# Substitutions in a nanobody designed against Turicibacter PqqD

The target was coenzyme PQQ synthesis protein D (PqqD) from Turicibacter.

Target sequence: MTLSTVVERNHDIDATEIDGEKVMMDLERGQYFMLNGVGSVIWDLTAEPISVQGIVEKLIAEYEVTADECELEVKDFLHELHHANLVMIHA

Starting nanobody, numbered sequentially along the chain: QLQLVESGGGLVQAGGSMRLSCAASGTDTPYEMGWHRQAPGKQRELVAKIEGGRITYDDSVKGRFTISRDNTKNTVYLQMNSLKVEDTAVYYCAAISGPDSDLTYWGQGTQVTVSS

Here is the predicted structure of the unmutated complex.
């Protein structure tokens, strides 16, 4: 995964918001997920295809974090979401 | 990929006991596993969790509930003793794969009903 990697949330996952938190359900697996904090923000950014760099740029504009720290955390989190089948990696 | 499956719920008389199980399937070992519950018309609340060697209980269940984990089966248990009608709720298993993760895995829940 690089800064140019494009990701998009898996639109086969049903998602809603309850009390300000994202609630997602993988109907095929019967598995529920919740996202909070910056993870919820990243999830919203993946509603359309977006690069890792695009995510990092939006986050450093809103949060006190260096680009290098943000890139590492964003990549780790996107790998977790991909492992959970919540996002797709396009390239 | 982590998947949580709860079992053990049902109907029990007040003063009784019940044991819940939550098996985490997949190749990952979760950083934290635990139990939450949601009574009708209330918000979901933490009951008990285990992260590494640390155990946390909600004050309302201390001394009555015991959480434990079987590392060989990647399964967490909730032993519930001295059950009260106010313990009636849907009990959800929850897991977090890493200490900094904003992603929580949830089971579908198991109903526990305590009758007087």
């Amino acid at each position: 995964m690089t800064l140019s990697t494009v990701v998009e949330r898996n639109h086969d996952i049903d998602a809603t918001e309850i009390d300000g938190e994202k609630v997602m359900m993988d109907l095929e697996r019967g598995q529920y997920f919740m996202l909070n904090g910056v993870g919820s923000v990243i999830w919203d950014l993946t509603a359309e295809p977006i690069s890792v760099q695009g995510i990092v740029e939006k986050l450093i504009a809103e949060y006190e974090v260096t680009a290098d720290e943000c890139e590492l955390e964003v990549k780790d989190f996107l790998h977790e979401l991909h492992h959970a089948n919540l996002v797709m990696i396009h390239a | 990929q982590l998947q949580l499956v709860e079992s053990g719920g049902g109907l029990v008389q007040a003063g009784g006991s019940m044991r819940l199980s939550c098996a985490a399937s997949g190749t990952d070992t979760p950083y934290e596993m635990g139990w939450h519950r949601q009574a009708p018309g209330k918000q979901r609340e933490l009951v008990a969790k285990i992260e590494g060697g640390r155990i946390t209980y909600d004050d309302s269940v201390k001394g009555r509930f015991t959480i434990s984990r079987d590392n060989t089966k990647n399964t967490v248990y909730l032993q519930m003793n001295s059950l009260k009608v106010e313990d009636t709720a849907v009990y959800y298993c929850a897991a977090i794969s890493g200490p900094d993760s904003d992603l929580t895995y949830w089971g579908q829940g198991t109903q526990v009903t305590v009758s007087s």

All structures and effects described here came from computation, and none was measured experimentally.

## Ser97Tyr/Thr104Ser

For this binder, Ser97Tyr/Thr104Ser was predicted to help binding, and the variant became the incumbent. In CDR3, Ser97 had hydrogen-bonded to target Glu80, which Tyr97 only grazed, while position 104 kept its backbone pairing with target Met34. In the framework, Gln108 gained packing against target Tyr32, and Gln1 lost its hydrogen bond to target Arg29. These changes offered no clear explanation, and neither substitution could be credited alone.

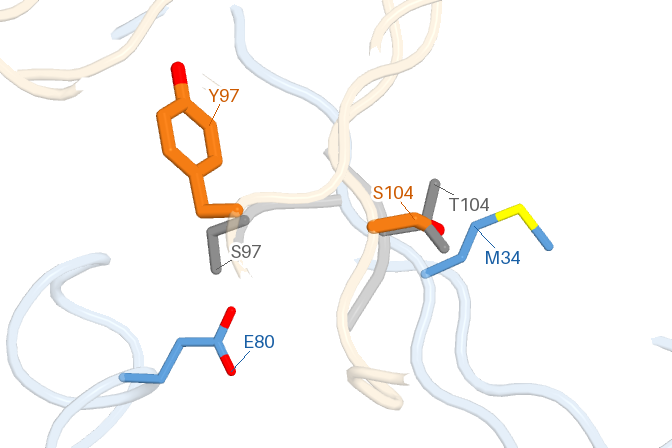
Ser97Tyr/Thr104Ser near target Met34 and Glu80, with old side chains in gray, new ones in orange and target residues in blue. These views use one predicted model apiece and draw its polar contacts as dashes; some don't hold up in repeat predictions, and the text doesn't count them.

## Ser101Gly/Ser104Glu

According to the structural model, Ser101Gly/Ser104Glu greatly decreased binding to the target. In the incumbent, Ser101 hydrogen-bonded to target Glu80 and Ser104 paired with the backbone of target Met34. The variant could not be placed reliably. Glycine would remove the bonding hydroxyl and loosen the loop, but its effect could not be separated from the glutamate's.

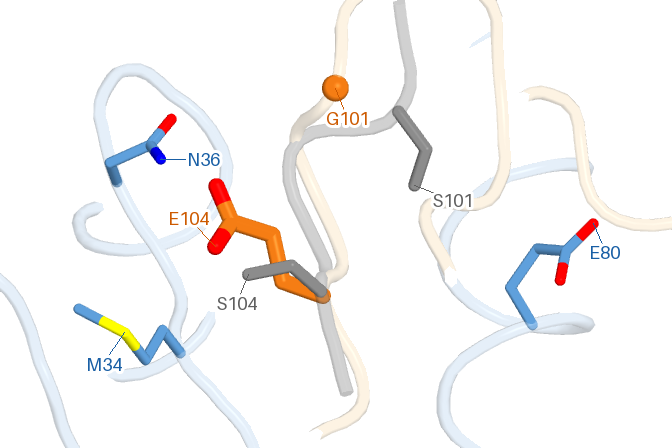
Ser101Gly/Ser104Glu with target Met34, Asn36 and Glu80.

## Leu103Ser/Ser104Pro

The predicted effect of Leu103Ser/Ser104Pro was strongly unfavorable for binding, and no dependable pose emerged. Binder Leu103 had nestled among target Phe33, Leu35, Glu80, Leu81 and Leu86, a largely hydrophobic patch that serine would fill poorly. Proline lacks an amide hydrogen and might also have disrupted the backbone pairing with target Met34.

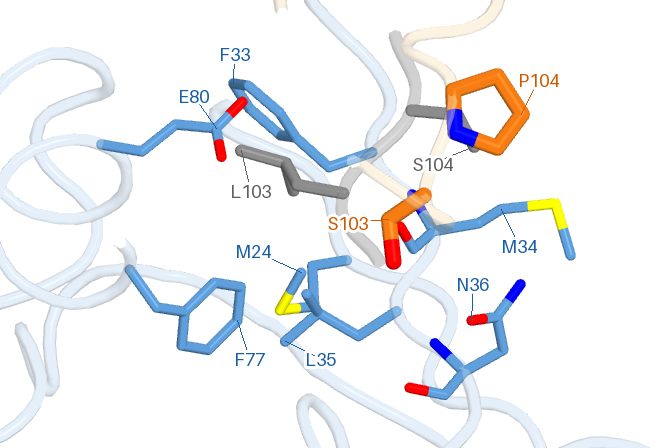
Leu103Ser/Ser104Pro superimposed on the incumbent's pose, with target residues including Phe33, Met34, Leu35 and Glu80.

## Tyr97Leu

Tyr97Leu was predicted to help binding and was carried forward. Where the tyrosine had brushed target Glu80, the leucine lightly touched both Glu80 and His83, and binder Asp28 gained packing against that histidine. With so little direct contact, the benefit may have been indirect, the smaller side chain letting CDR1 settle against the target helix.

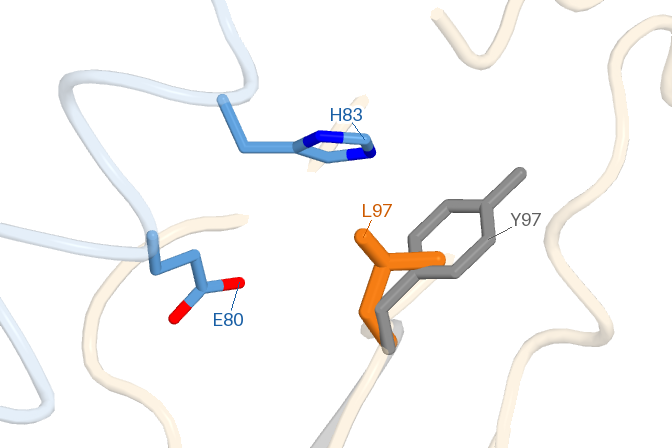
Tyr97Leu beside target Glu80 and His83.

## Asp28Met

In the model, Asp28Met sharply decreased binding to the target. Asp28, in CDR1, had both hydrogen-bonded to and packed against target His83, whereas the methionine variant had no trustworthy placement. A carboxylate is a good partner for a histidine ring, so losing that polar interaction plausibly contributed.

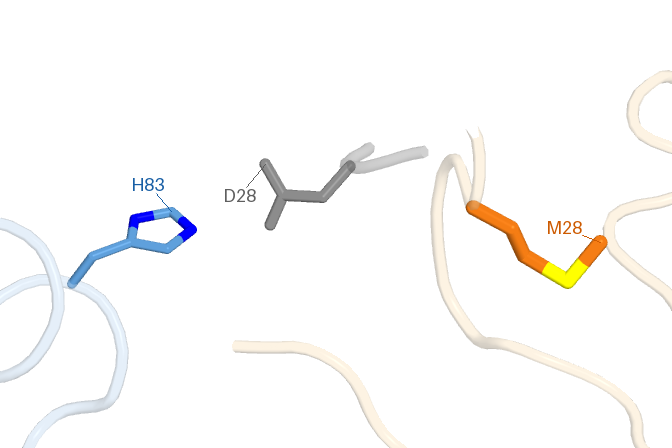
Asp28Met overlaid on the incumbent's pose, next to target His83.

## Asp102Tyr/Leu103Gly

The computed effect of Asp102Tyr/Leu103Gly on binding was highly unfavorable. Binder Asp102 had packed against target Asn36 and Gly39 and hydrogen-bonded to the Gly39 backbone. Tyrosine lost that bond but kept the backbone pairing with Asn36, spread across target Val38, Gly39, Ile42, Glu73 and Phe77, and hydrogen-bonded to Glu73.

Binder Gly103, however, scarcely reached the patch that leucine had filled. Among other shifts, binder Asp28 let go of target His83, and binder Asp100 came near the like charge of target Glu73. The tyrosine's wider footprint apparently could not offset these costs.

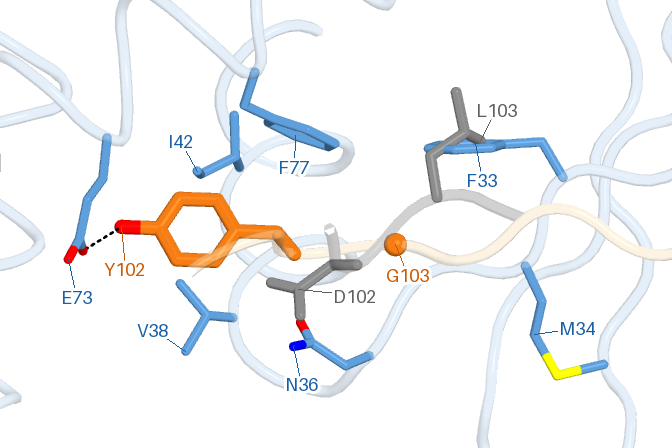
Asp102Tyr/Leu103Gly with target residues including Phe33, Asn36, Val38, Ile42, Glu73 and Phe77.

## Asp102Ser

For this nanobody, Asp102Ser was expected to hinder binding. Serine preserved the backbone pairing with target Asn36 but gave up the packing against Asn36 and Gly39 and the hydrogen bond to the Gly39 backbone. Exposed amides near the start of a helix often welcome a carboxylate, and the shorter, neutral serine was probably a poor stand-in.

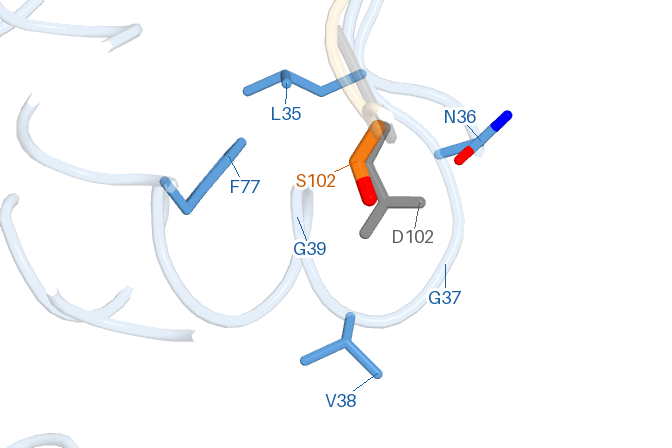
Asp102Ser beside target Leu35 through Gly39 and Phe77.

## Leu103Val/Ser104Lys

According to the model, Leu103Val/Ser104Lys decreased binding severely, leaving the pose uncertain. Valine is shorter than leucine and may not have reached as far into the patch around target Phe33 and Leu81. Lysine added a long, charged side chain where the binder had paired with target Met34. Either or both could have been responsible.

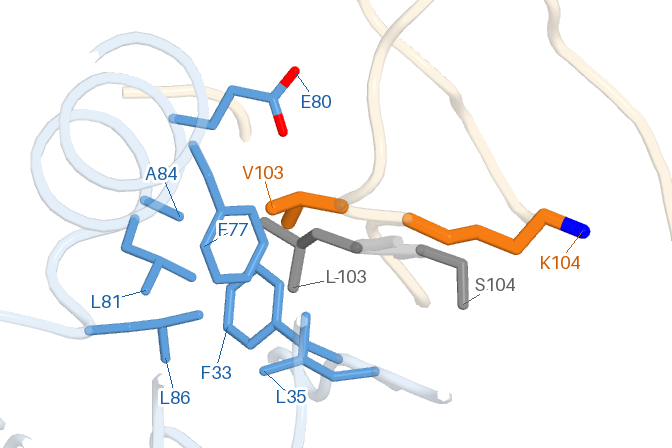
Leu103Val/Ser104Lys with target residues including Phe33, Leu35, Leu81 and Leu86.

## Arg54Glu

The predicted effect of Arg54Glu was roughly neutral for binding, and the incumbent kept its arginine. This CDR2 position made no persistent contact with the target as either residue, which probably explains why even a charge reversal mattered so little.

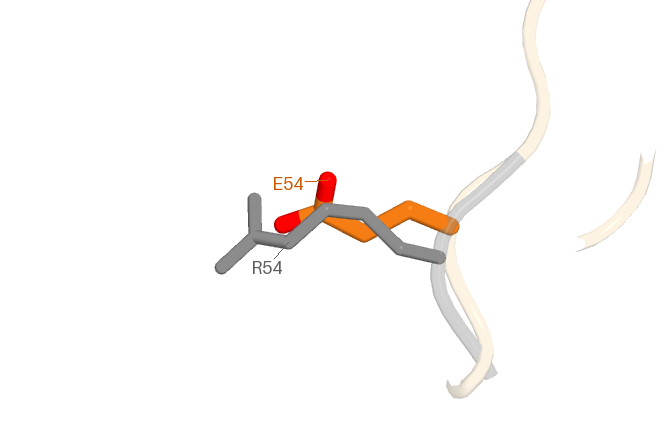
Arg54Glu, with no target residue near enough to be drawn.

## Gly98Lys

For this binder, Gly98Lys was computed to help binding, giving a new incumbent. Neither residue held a lasting contact with the target, but binder Asp102 gained packing against target Phe77, as did binder Tyr105 against target Gln31. Replacing a flexible glycine may have steadied CDR3, although the contacts alone did not establish this.

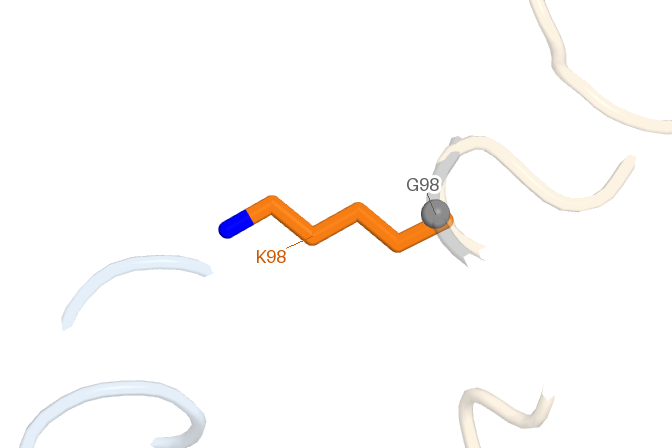
Gly98Lys, with no target residue within drawing distance.

## Leu103Tyr

In the structural model, Leu103Tyr greatly decreased binding, and the variant found no convincing position on the target. Leucine had fitted between target Phe33 and Leu35 on the strand and Glu80 and Leu81 on the helix. A rigid ring with a polar hydroxyl was probably too much for that space.

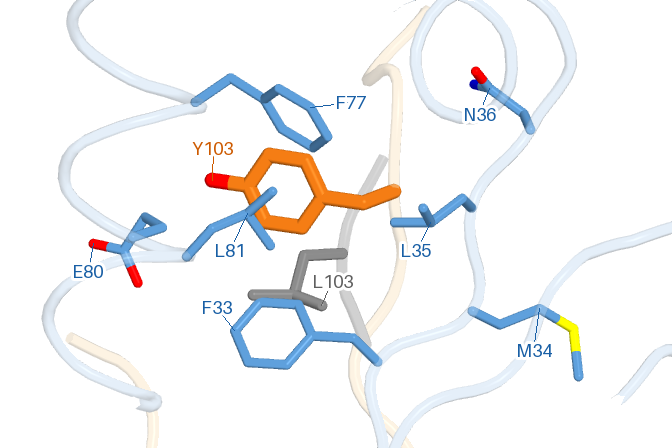
Leu103Tyr among target Phe33 through Asn36, Phe77, Glu80 and Leu81.

## Ser104Phe/Tyr105Leu

The modelled effect of Ser104Phe/Tyr105Leu was very unfavorable for binding. Phe104 kept the backbone pairing with target Met34 and added packing against it. Leu105 still touched target Phe33 but lost the tyrosine's contact with Gln31. Elsewhere, binder Asp28 lost its hold on target His83, which bonded instead to the backbone of binder Gly26, and binder Gln1 no longer packed against target Ala84. The pair seemed to disturb the fit beyond its own site.

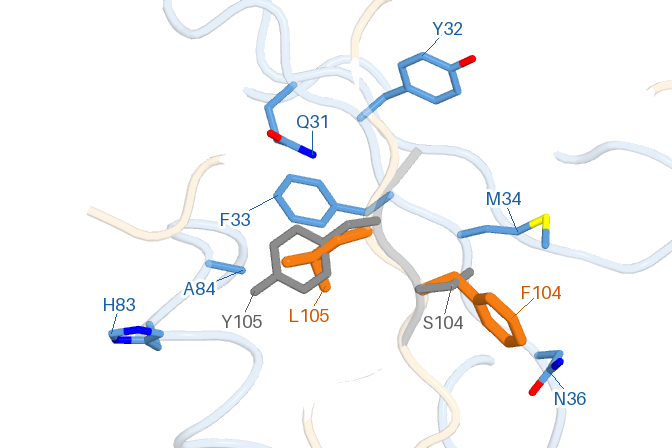
Ser104Phe/Tyr105Leu with target residues including Gln31, Phe33, Met34, His83 and Ala84.

## Ser104Asn

Ser104Asn was predicted to hinder binding. Asparagine made the same backbone hydrogen bond with target Met34 as serine had, so the contacts did not account for the decline. One possibility is that asparagine was less comfortable in the extended conformation that such pairing requires.

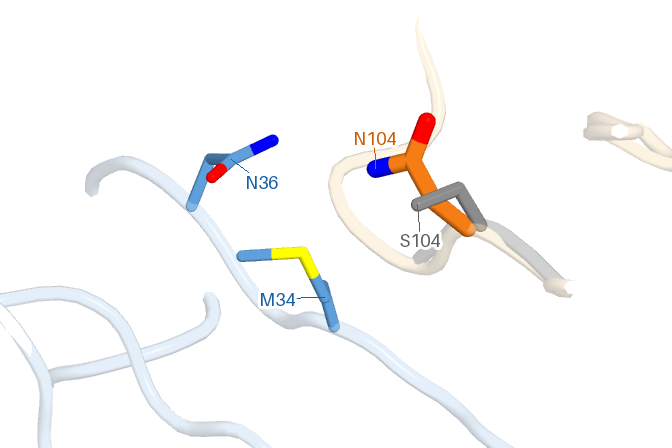
Ser104Asn beside target Met34 and Asn36.

## Asp28Tyr

According to the model, Asp28Tyr decreased binding to the target. The ring still lay against target His83, but the hydrogen bond was gone, and binder Tyr105 lost its packing against target Gln31. Together with the methionine result, this suggested that bulk beside the histidine could not replace a compact polar partner.

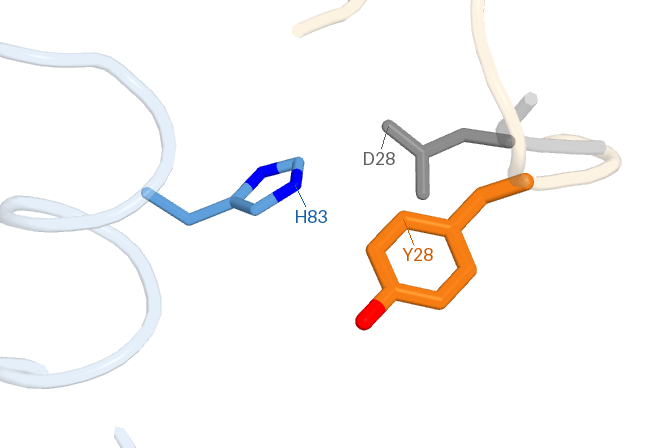
Asp28Tyr next to target His83.

## Asp102Phe

The expected effect of Asp102Phe was unfavorable for binding. Phenylalanine retained the backbone pairing with target Asn36 and lay against Val38, Gly39 and Phe77, but could not make the aspartate's hydrogen bond to Gly39. Binder Arg44 also lost a salt bridge to target Glu21, and binder Asp28 and Tyr105 each lost some packing. Serine had forfeited the same Gly39 bond, which pointed to the carboxylate as the useful feature.

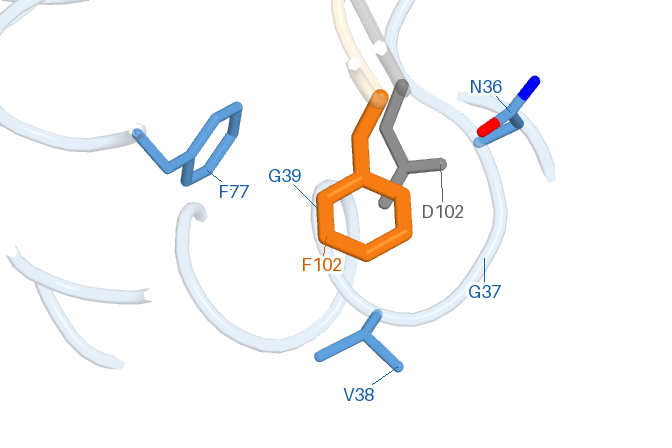
Asp102Phe with target Asn36 through Gly39 and Phe77.

## Ser104Leu

For this nanobody, Ser104Leu was predicted to hinder binding. The backbone pairing with target Met34 survived, but leucine added no packing, and framework Arg44 lost both its salt bridge to target Glu21 and its contact with Met34. The larger side chain may have crowded the arginine, in keeping with a preference for a small residue here.

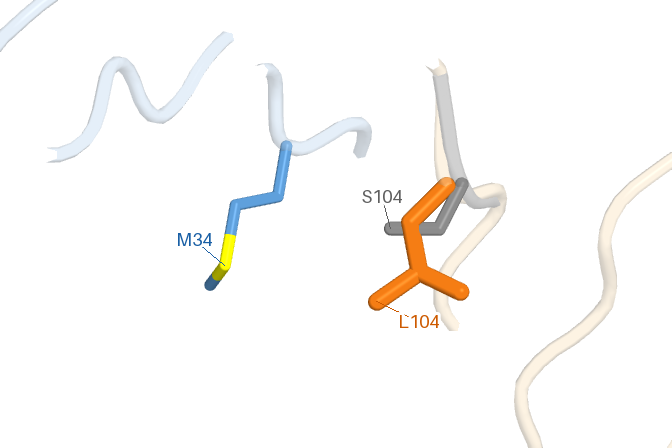
Ser104Leu beside target Met34.

## Leu103Met

In the model, Leu103Met decreased binding to the target. Methionine touched the same target residues as leucine. Binder Tyr105 gained a hydrogen bond to target Glu80, but binder Asp28, Tyr105 and Trp106 lost packing against target His83, Gln31 and Phe33, respectively. Hydrophobicity alone seemed insufficient, and leucine's branched shape may have seated the surrounding interface better.

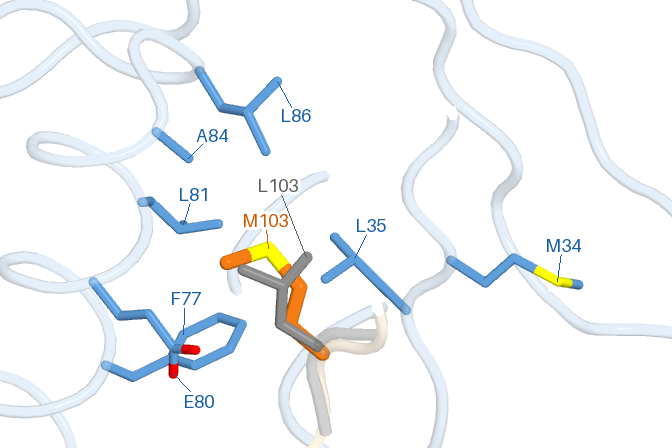
Leu103Met among target residues including Leu35, Glu80, Leu81 and Leu86.

## Ser97Leu/Gly98Lys/Thr104Ser and what PqqD wants

The best design was the incumbent established by Gly98Lys. It carried Ser97Leu/Gly98Lys/Thr104Ser, had a confidently modelled interface and ranked far above the start in predicted binding.

Final sequence: QLQLVESGGGLVQAGGSMRLSCAASGTDTPYEMGWHRQAPGKQRELVAKIEGGRITYDDSVKGRFTISRDNTKNTVYLQMNSLKVEDTAVYYCAAILKPDSDLSYWGQGTQVTVSS

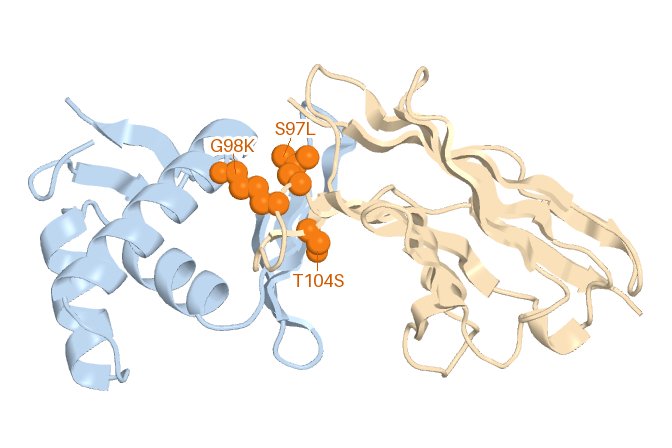
The whole final complex, with the target in pale blue, the binder in pale orange and side chains that differ from the start as orange spheres.

The predictions favored a binder whose residues 102 to 106 ran along target Gln31 to Asn36, held by backbone hydrogen bonds. Within that stretch they preferred aspartate at 102 for the target's Gly39 backbone, leucine at 103 for the hydrophobic patch between strand and helix, and a small residue such as serine at 104. Binder Tyr105 and Trp106 supplied aromatic packing around target Phe33, though neither was varied alone.

Around this core, the predictions favored binder Asp28 as the partner of target His83. Binder Gln1, Arg44 and Ser101 added polar contacts to target Arg29, Glu21 and Glu80, respectively, whose separate contributions were untested. Leucine was preferred to tyrosine at binder position 97, and lysine to glycine at 98, despite little or no direct contact. The changes to avoid, on these predictions, were reshaping Leu103, enlarging residue 104, and trading the hydrogen bonds of Asp28 or Asp102 for hydrophobic bulk.